An arginine on a loop, able to offer a positive charge, hydrogen bonds and a long packing surface, is the most distinctive residue of this site. The target is a DUF4325 domain-containing protein from Lachnospiraceae, and the binder is a 90-residue helical miniprotein. All structures and binding effects here are computed, not measured.

Target sequence: MVNIEIRIDVPDNVSIVAGPGPGRDAYKRNKHVIDIDCMNIISFPAHVNRIIGSFFTGFFEELRKNMTPGEIKEHFAFEESMQCYESAMQAFNKYIADNE

Starting binder: SYRRLLSRRARRFMRRFRRRMRRYLRRHGTRDIRRIIRRFRRFRRRLGRRFPVPAFLLNDIQNFINRLRNSPDEVTADDIEEFLDQVADD

Predicted starting complex, target first:
Amino acid sequence: MVNIEIRIDVPDNVSIVAGPGPGRDAYKRNKHVIDIDCMNIISFPAHVNRIIGSFFTGFFEELRKNMTPGEIKEHFAFEESMQCYESAMQAFNKYIADNE
Amino acid sequence: SYRRLLSRRARRFMRRFRRRMRRYLRRHGTRDIRRIIRRFRRFRRRLGRRFPVPAFLLNDIQNFINRLRNSPDEVTADDIEEFLDQVADD
Repeated sequence: MVNIEIRIDVPDNVSIVAGPGPGRDAYKRNKHVIDIDCMNIISFPAHVNRIIGSFFTGFFEELRKNMTPGEIKEHFAFEESMQCYESAMQAFNKYIADNE
Repeated sequence: SYRRLLSRRARRFMRRFRRRMRRYLRRHGTRDIRRIIRRFRRFRRRLGRRFPVPAFLLNDIQNFINRLRNSPDEVTADDIEEFLDQVADD
């Protein structure tokens, strides 16, 4: 069962997603859909090869004002079928570990 | 990870570059971004010349070089190390 789908827009010429700026922008575009009482499933387009943890620094910046890293981990997951799934999981897990 | 697609010698070459870059970043950070870019360019060139590596790996490295050039203020030492961890893997 999928609760909330969060589809991240990424320009076609960008295969490595990183940086707090793009992260903050992605949050702003999606904040109206995010529901912290649900599981939010994040996906990236098929042309994206890698996610770097600084993207999550920006994406979760506002939510971290009222949520711990553990609470973020409980309410966000990733689309398992996306091409960059393993990179996203690796970057997210590192982000969570670094912020505990 | 690219581990299955790379020879043992190629993996050792990538891990050596990661170790040297990590050591450099711990001492100097990203203050001299031009030097970091030059090291990445040499790394990409030597990797492609010396080893049969997948084209997408060389493209990923080039795209990361382009990011360092275009947005140097938004790339941290941790970002560089994390990229190298992903490409060198294990």

Initially, the binder's Tyr2, Asp60, Phe83 and Gln86 surround that arginine, target Arg50, while its Asp79 and Glu82 lie against target Ile52. Each step changes the current lead, the best binder so far.

## Step 1: Tyr2 and Gln86

Changing tyrosine 2 to phenylalanine and glutamine 86 to leucine greatly weakens the predicted interaction. In the lead, both residues hydrogen-bond to target Arg50, and Gln86 also bonds to target Ser87 and the Ile51 backbone. Neither new side chain can make these bonds, which may explain why no reliable pose emerges.

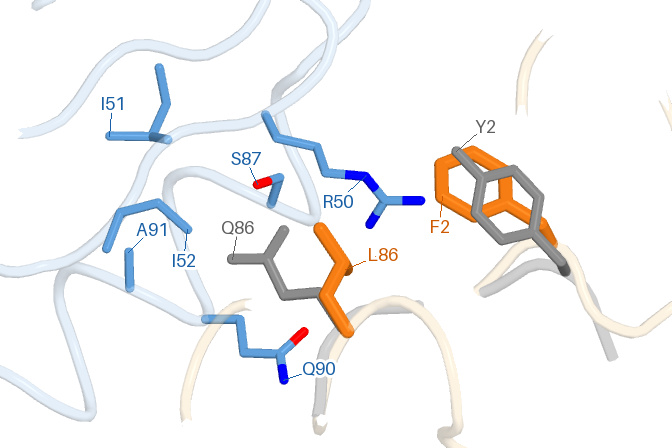
Tyrosine 2 to phenylalanine and glutamine 86 to leucine, overlaid on the earlier pose near target Arg50, Ile51 and Ser87, with old side chains gray, new ones orange and target residues blue. Each close-up shows one of several predicted models, with close polar atoms joined by dashes; the text counts only contacts that most of the models share.

## Step 2: Asp60 and Gln86

The variant changing aspartate 60 to asparagine and glutamine 86 to asparagine is dropped, with far worse predicted binding and an uncertain placement. Position 60 loses the charge behind its salt bridge to target Arg50, and the shorter Asn86 may not reach glutamine's partners.

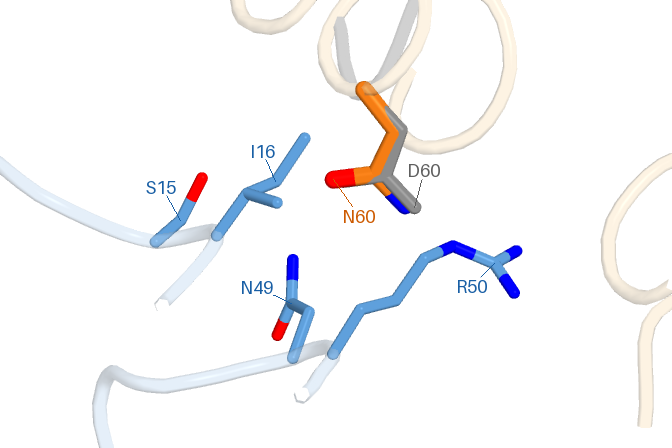
Aspartate 60 to asparagine, overlaid on the earlier pose near target Asn49 and Arg50.

## Step 3: Tyr2 and Asp79

There is reason to expect that changing tyrosine 2 to glutamate and aspartate 79 to isoleucine makes binding much weaker. Isoleucine could in principle pack against target Ile52, but cannot replace the hydrogen bond from Asp79 to target Ser54. The ring on target Arg50 also goes, and the variant finds no dependable pose.

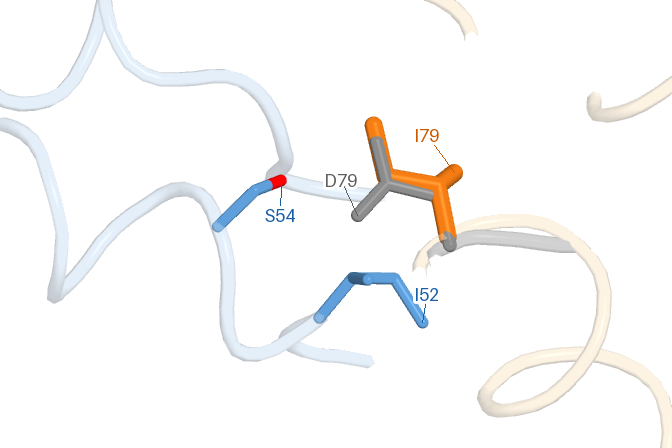
Aspartate 79 to isoleucine, overlaid on the earlier pose near target Ile52 and Ser54.

## Step 4: Phe64, Arg67 and Glu74

Changing phenylalanine 64 to methionine, arginine 67 to phenylalanine and glutamate 74 to glutamine greatly strengthens the predicted interaction, and all three carry forward. Flexible Met64 settles against target Ile16, which phenylalanine only grazed. Phe67 rests on target Ala18 without arginine's backbone hydrogen bond, and position 74 still just brushes target Pro22.

A better fit to this nonpolar patch may outweigh the loss of Tyr2 packing on target Arg50 and of the Asp60 bond to target Asn49, though no single change can be credited.

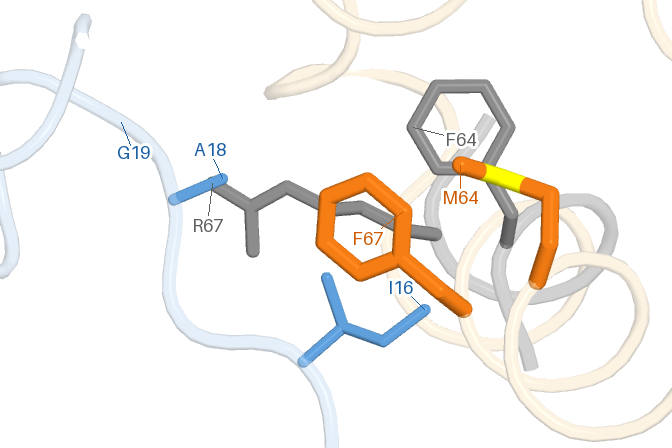
Arginine 67 to phenylalanine and phenylalanine 64 to methionine beside target Ile16, Ala18 and Gly19.

## Step 5: Tyr2, Asp79 and Glu82

The variant changing tyrosine 2 to glutamate, aspartate 79 to asparagine and glutamate 82 to tyrosine is set aside, as its modelled binding is far worse. Its pose is unresolved. The lead's Asp79 and Glu82 hydrogen-bond to target Ser54 and the Gly53 backbone respectively, near the start of a helix, a setting that often suits negative charge.

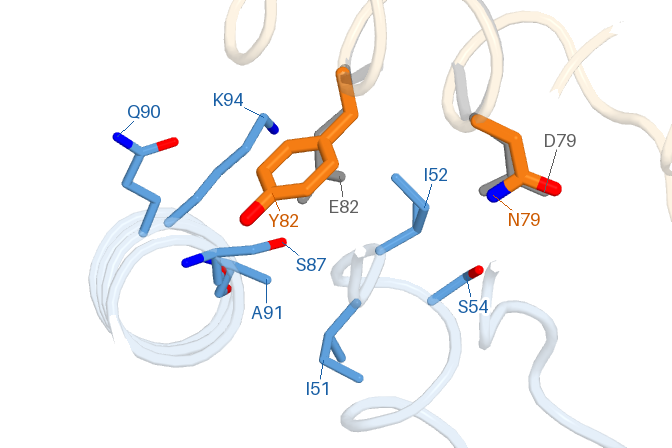
Glutamate 82 to tyrosine and aspartate 79 to asparagine, overlaid on the earlier pose near target Ile52, Ser54 and Lys94.

## Step 6: Asp60, Asp79 and Phe83

Changing aspartate 60 to methionine, aspartate 79 to tyrosine and phenylalanine 83 to methionine is expected to make binding much weaker. The variant cannot be placed reliably. Target Arg50 loses both a charge partner and an aromatic neighbor, and tyrosine may be too bulky beside target Ser54.

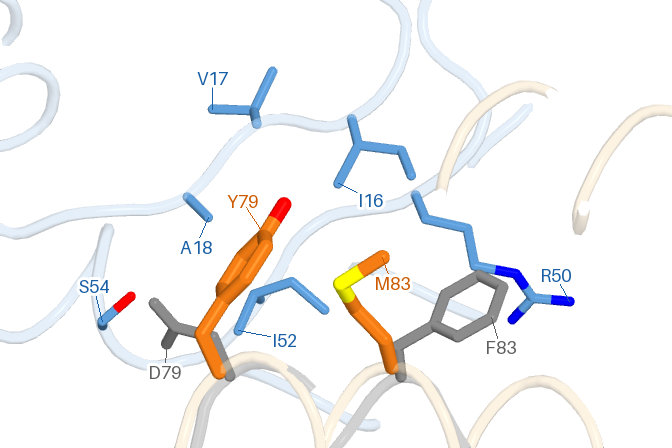
Aspartate 79 to tyrosine and phenylalanine 83 to methionine, overlaid on the earlier pose near target Ile16, Arg50, Ile52 and Ser54.

## Step 7: Asp60 and Phe67

Changing aspartate 60 to asparagine and phenylalanine 67 to tryptophan weakens the computed interaction. Neutral Asn60 only skims target Asn49 and Arg50, with no salt bridge. Trp67 reaches target Ile16 as well as Ala18, but binder Met64 loses its hold on Ile16, so the larger ring probably offers little compensation.

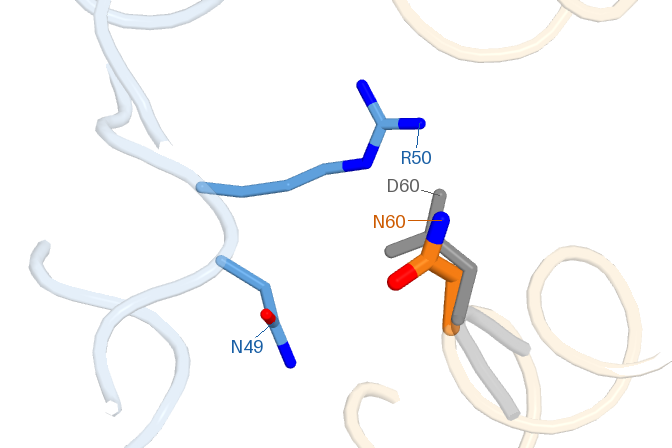
Aspartate 60 to asparagine beside target Asn49 and Arg50.

## Step 8: Arg18 and Asn63

The variant changing arginine 18 to lysine and asparagine 63 to glycine becomes the current lead, with far better predicted binding. Binder position 18 has no lasting target contact in either form. Gly63 gives up a hydrogen bond to target Ser15, and binder positions 63, 64 and 83 stop packing against target Ile16.

In exchange, Gln74 bonds to the target's Gly21 backbone and lies against its Pro22, while binder Val87 meets target Arg50. Removing a side chain may let the binder seat differently.

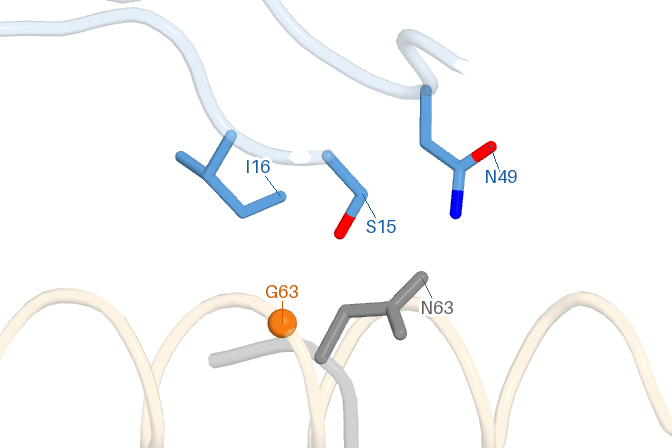
Asparagine 63 to glycine beside target Ser15, Ile16 and Asn49.

## Step 9: Phe56 and Phe83

There is reason to expect that changing phenylalanine 56 to tyrosine and phenylalanine 83 to tyrosine leaves binding about the same, so the lead stands. Position 56 still makes no consistent contact, and Tyr83 preserves the ring against target Arg50. Gln74 loses its contacts with target Gly21 and Pro22 at no evident net cost.

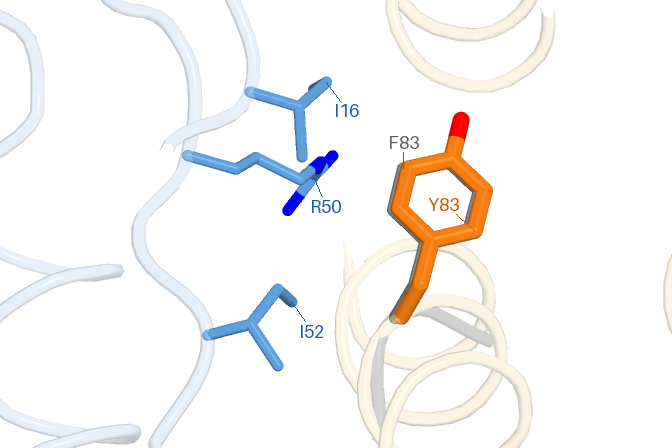
Phenylalanine 83 to tyrosine beside target Ile16, Arg50 and Ile52.

## Step 10: Phe67, Asp78 and Gln86

Changing phenylalanine 67 to isoleucine, aspartate 78 to serine and glutamine 86 to phenylalanine sharply weakens the predicted interaction and leaves no trustworthy pose. The ring on target Ala18, the Asp78 salt bridge to target Lys94 and the Gln86 hydrogen bonds are all removed, and any could matter.

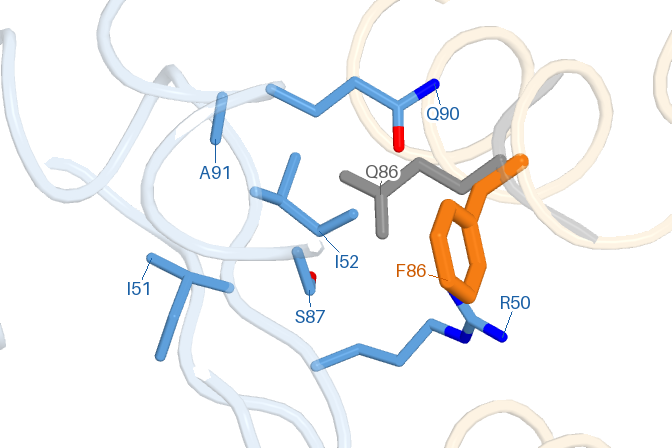
Glutamine 86 to phenylalanine, overlaid on the earlier pose near target Arg50, Ile51 and Ser87.

## Step 11: Tyr2, Asp79 and Glu82

The variant changing tyrosine 2 to leucine, aspartate 79 to glutamate and glutamate 82 to leucine is dropped, with far worse computed binding and a doubtful pose. The leucines cannot reproduce the hydrogen bonds to target Arg50 and Gly53. Glu79 keeps the charge but may overshoot target Ser54.

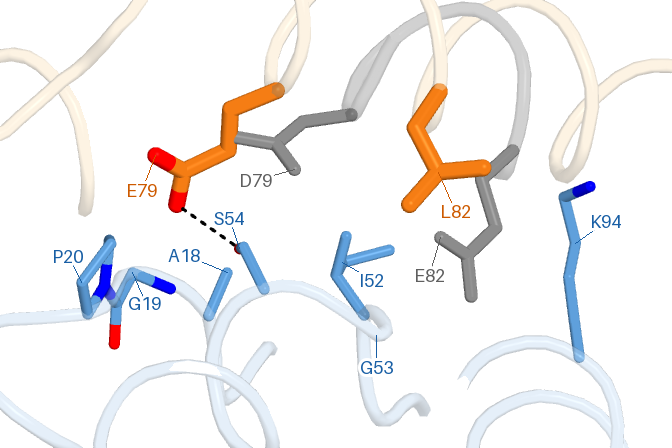
Aspartate 79 to glutamate and glutamate 82 to leucine with target Ile52, Gly53, Ser54 and Lys94.

## Step 12: Phe56 and Asp78

Changing phenylalanine 56 to leucine and aspartate 78 to tyrosine is expected to make binding weaker. Neither new residue engages the target steadily. Losing the salt bridge from Asp78 to target Lys94 plausibly costs more than is gained by ending its repulsion with target Asp98.

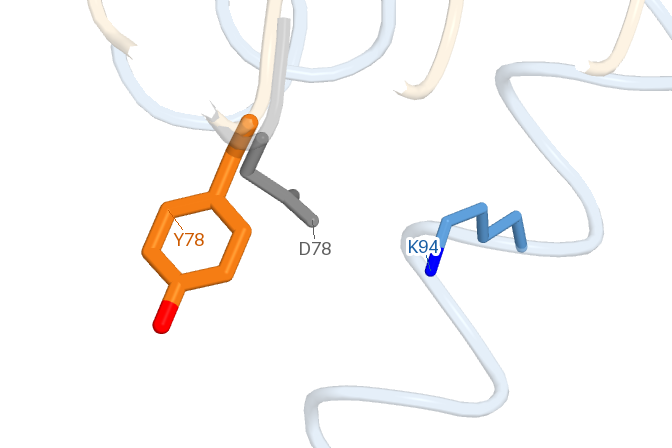
Aspartate 78 to tyrosine with target Lys94.

## Step 13: Phe56, Gln74 and Gln86

Changing phenylalanine 56 to glutamine, glutamine 74 to serine and glutamine 86 to serine greatly weakens the modelled interaction. Gln56 gains a hydrogen bond to target Asn49, but the serines appear too short. Ser74 loses target Gly21 and Pro22, while Ser86 retains only a hydrogen bond to target Arg50.

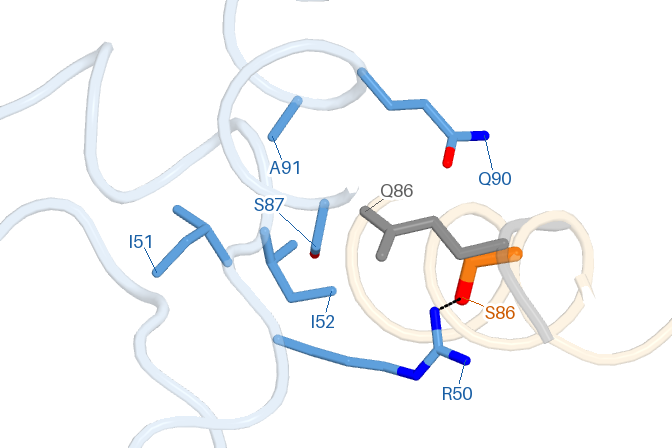
Glutamine 86 to serine with target Arg50, Ile51 and Ser87.

## Step 14: Phe56, Gln74 and Glu82

The variant changing phenylalanine 56 to glutamine, glutamine 74 to glutamate and glutamate 82 to aspartate is discarded, as it is predicted to bind worse. Gln56 again bonds to target Asn49, and Glu74 holds target Gly21 but loses Pro22. Asp82 gains a salt bridge to target Lys94 while surrendering target Ile52 and Gly53, apparently a poor trade.

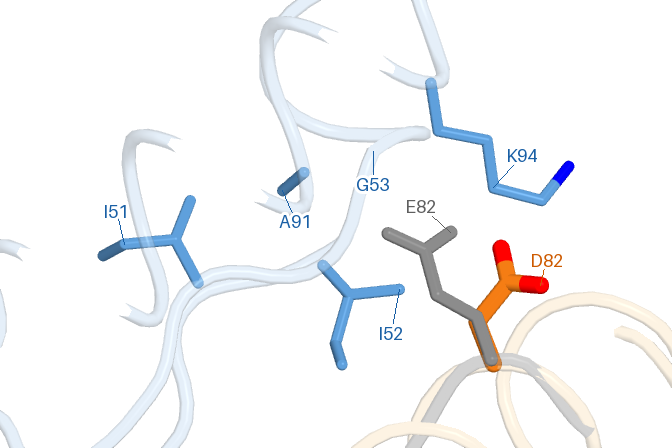
Glutamate 82 to aspartate with target Ile52, Gly53 and Lys94.

## Step 15: Ser1 and Glu82

There is reason to expect that changing serine 1 to asparagine and glutamate 82 to aspartate makes binding much weaker. Asp82 now keeps target Ile52 and pairs with Lys94, yet again misses the Gly53 backbone, suggesting that reach matters. The Ser1 backbone bond to target Glu86 and the Gln74 contacts also disappear, although binder Gln86 gains packing on target Gln90.

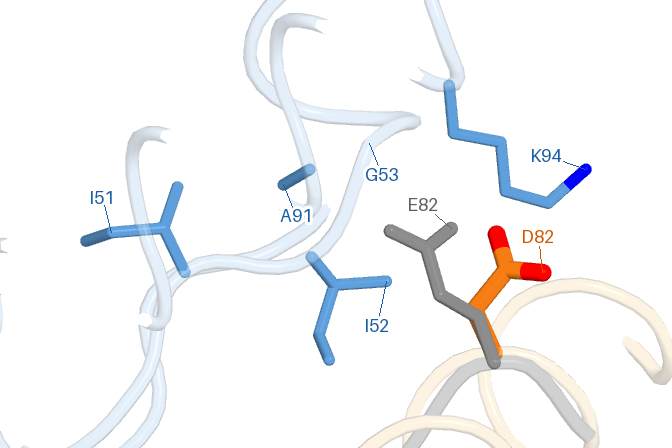
Glutamate 82 to aspartate with target Ile51, Ile52, Gly53 and Lys94.

## Step 16: Phe56 and Asn59

Changing phenylalanine 56 to leucine and asparagine 59 to serine strengthens the predicted interaction, and both are kept. The smaller residues only brush target Asn49, and binder Gln86 loses its packing on target Ser87, so the contacts do not explain the gain.

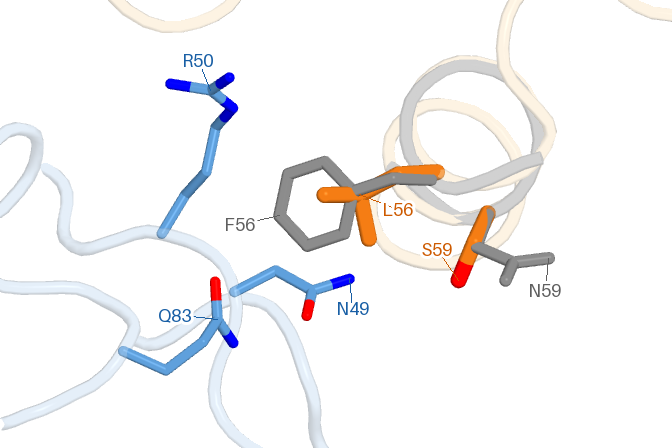
Phenylalanine 56 to leucine and asparagine 59 to serine with target Asn49, Arg50 and Gln83.

## The resulting design

The step 16 variant is the best overall, with a confidently modelled interface and far better predicted binding than the start. It carries Lys18, Leu56, Ser59, Gly63, Met64, Phe67 and Gln74.

Final binder: SYRRLLSRRARRFMRRFKRRMRRYLRRHGTRDIRRIIRRFRRFRRRLGRRFPVPALLLSDIQGMINFLRNSPDQVTADDIEEFLDQVADD

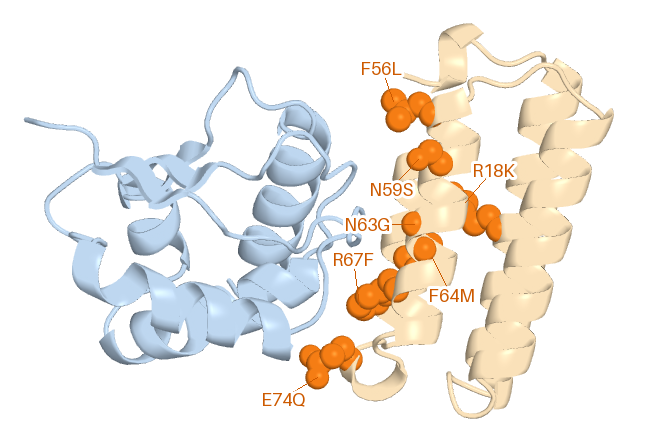
The final complex, with the target pale blue, the binder pale orange and side chains that differ from the start as orange spheres.

The predictions favor surrounding target Arg50 with an acid at binder position 60, an aromatic ring at 83, valine at 87 and glutamine at 86, long and polar enough to bond also to target Ile51 and Ser87. Around target Ile52, they favor the binder's short Asp79 and longer Glu82, with Asp78 available to target Lys94. Every variant replacing one of these acids or Gln86 fares worse, although always alongside other changes.

Along target Ser15 to Pro22, the favored combination is glycine at binder position 63, methionine at 64, phenylalanine at 67 and glutamine at 74. The predictions argue against neutralizing the interface acids, shortening the side chains at 82 and 86, or exchanging the hydrogen-bonding residues at 79, 82 and 86 for hydrophobic bulk.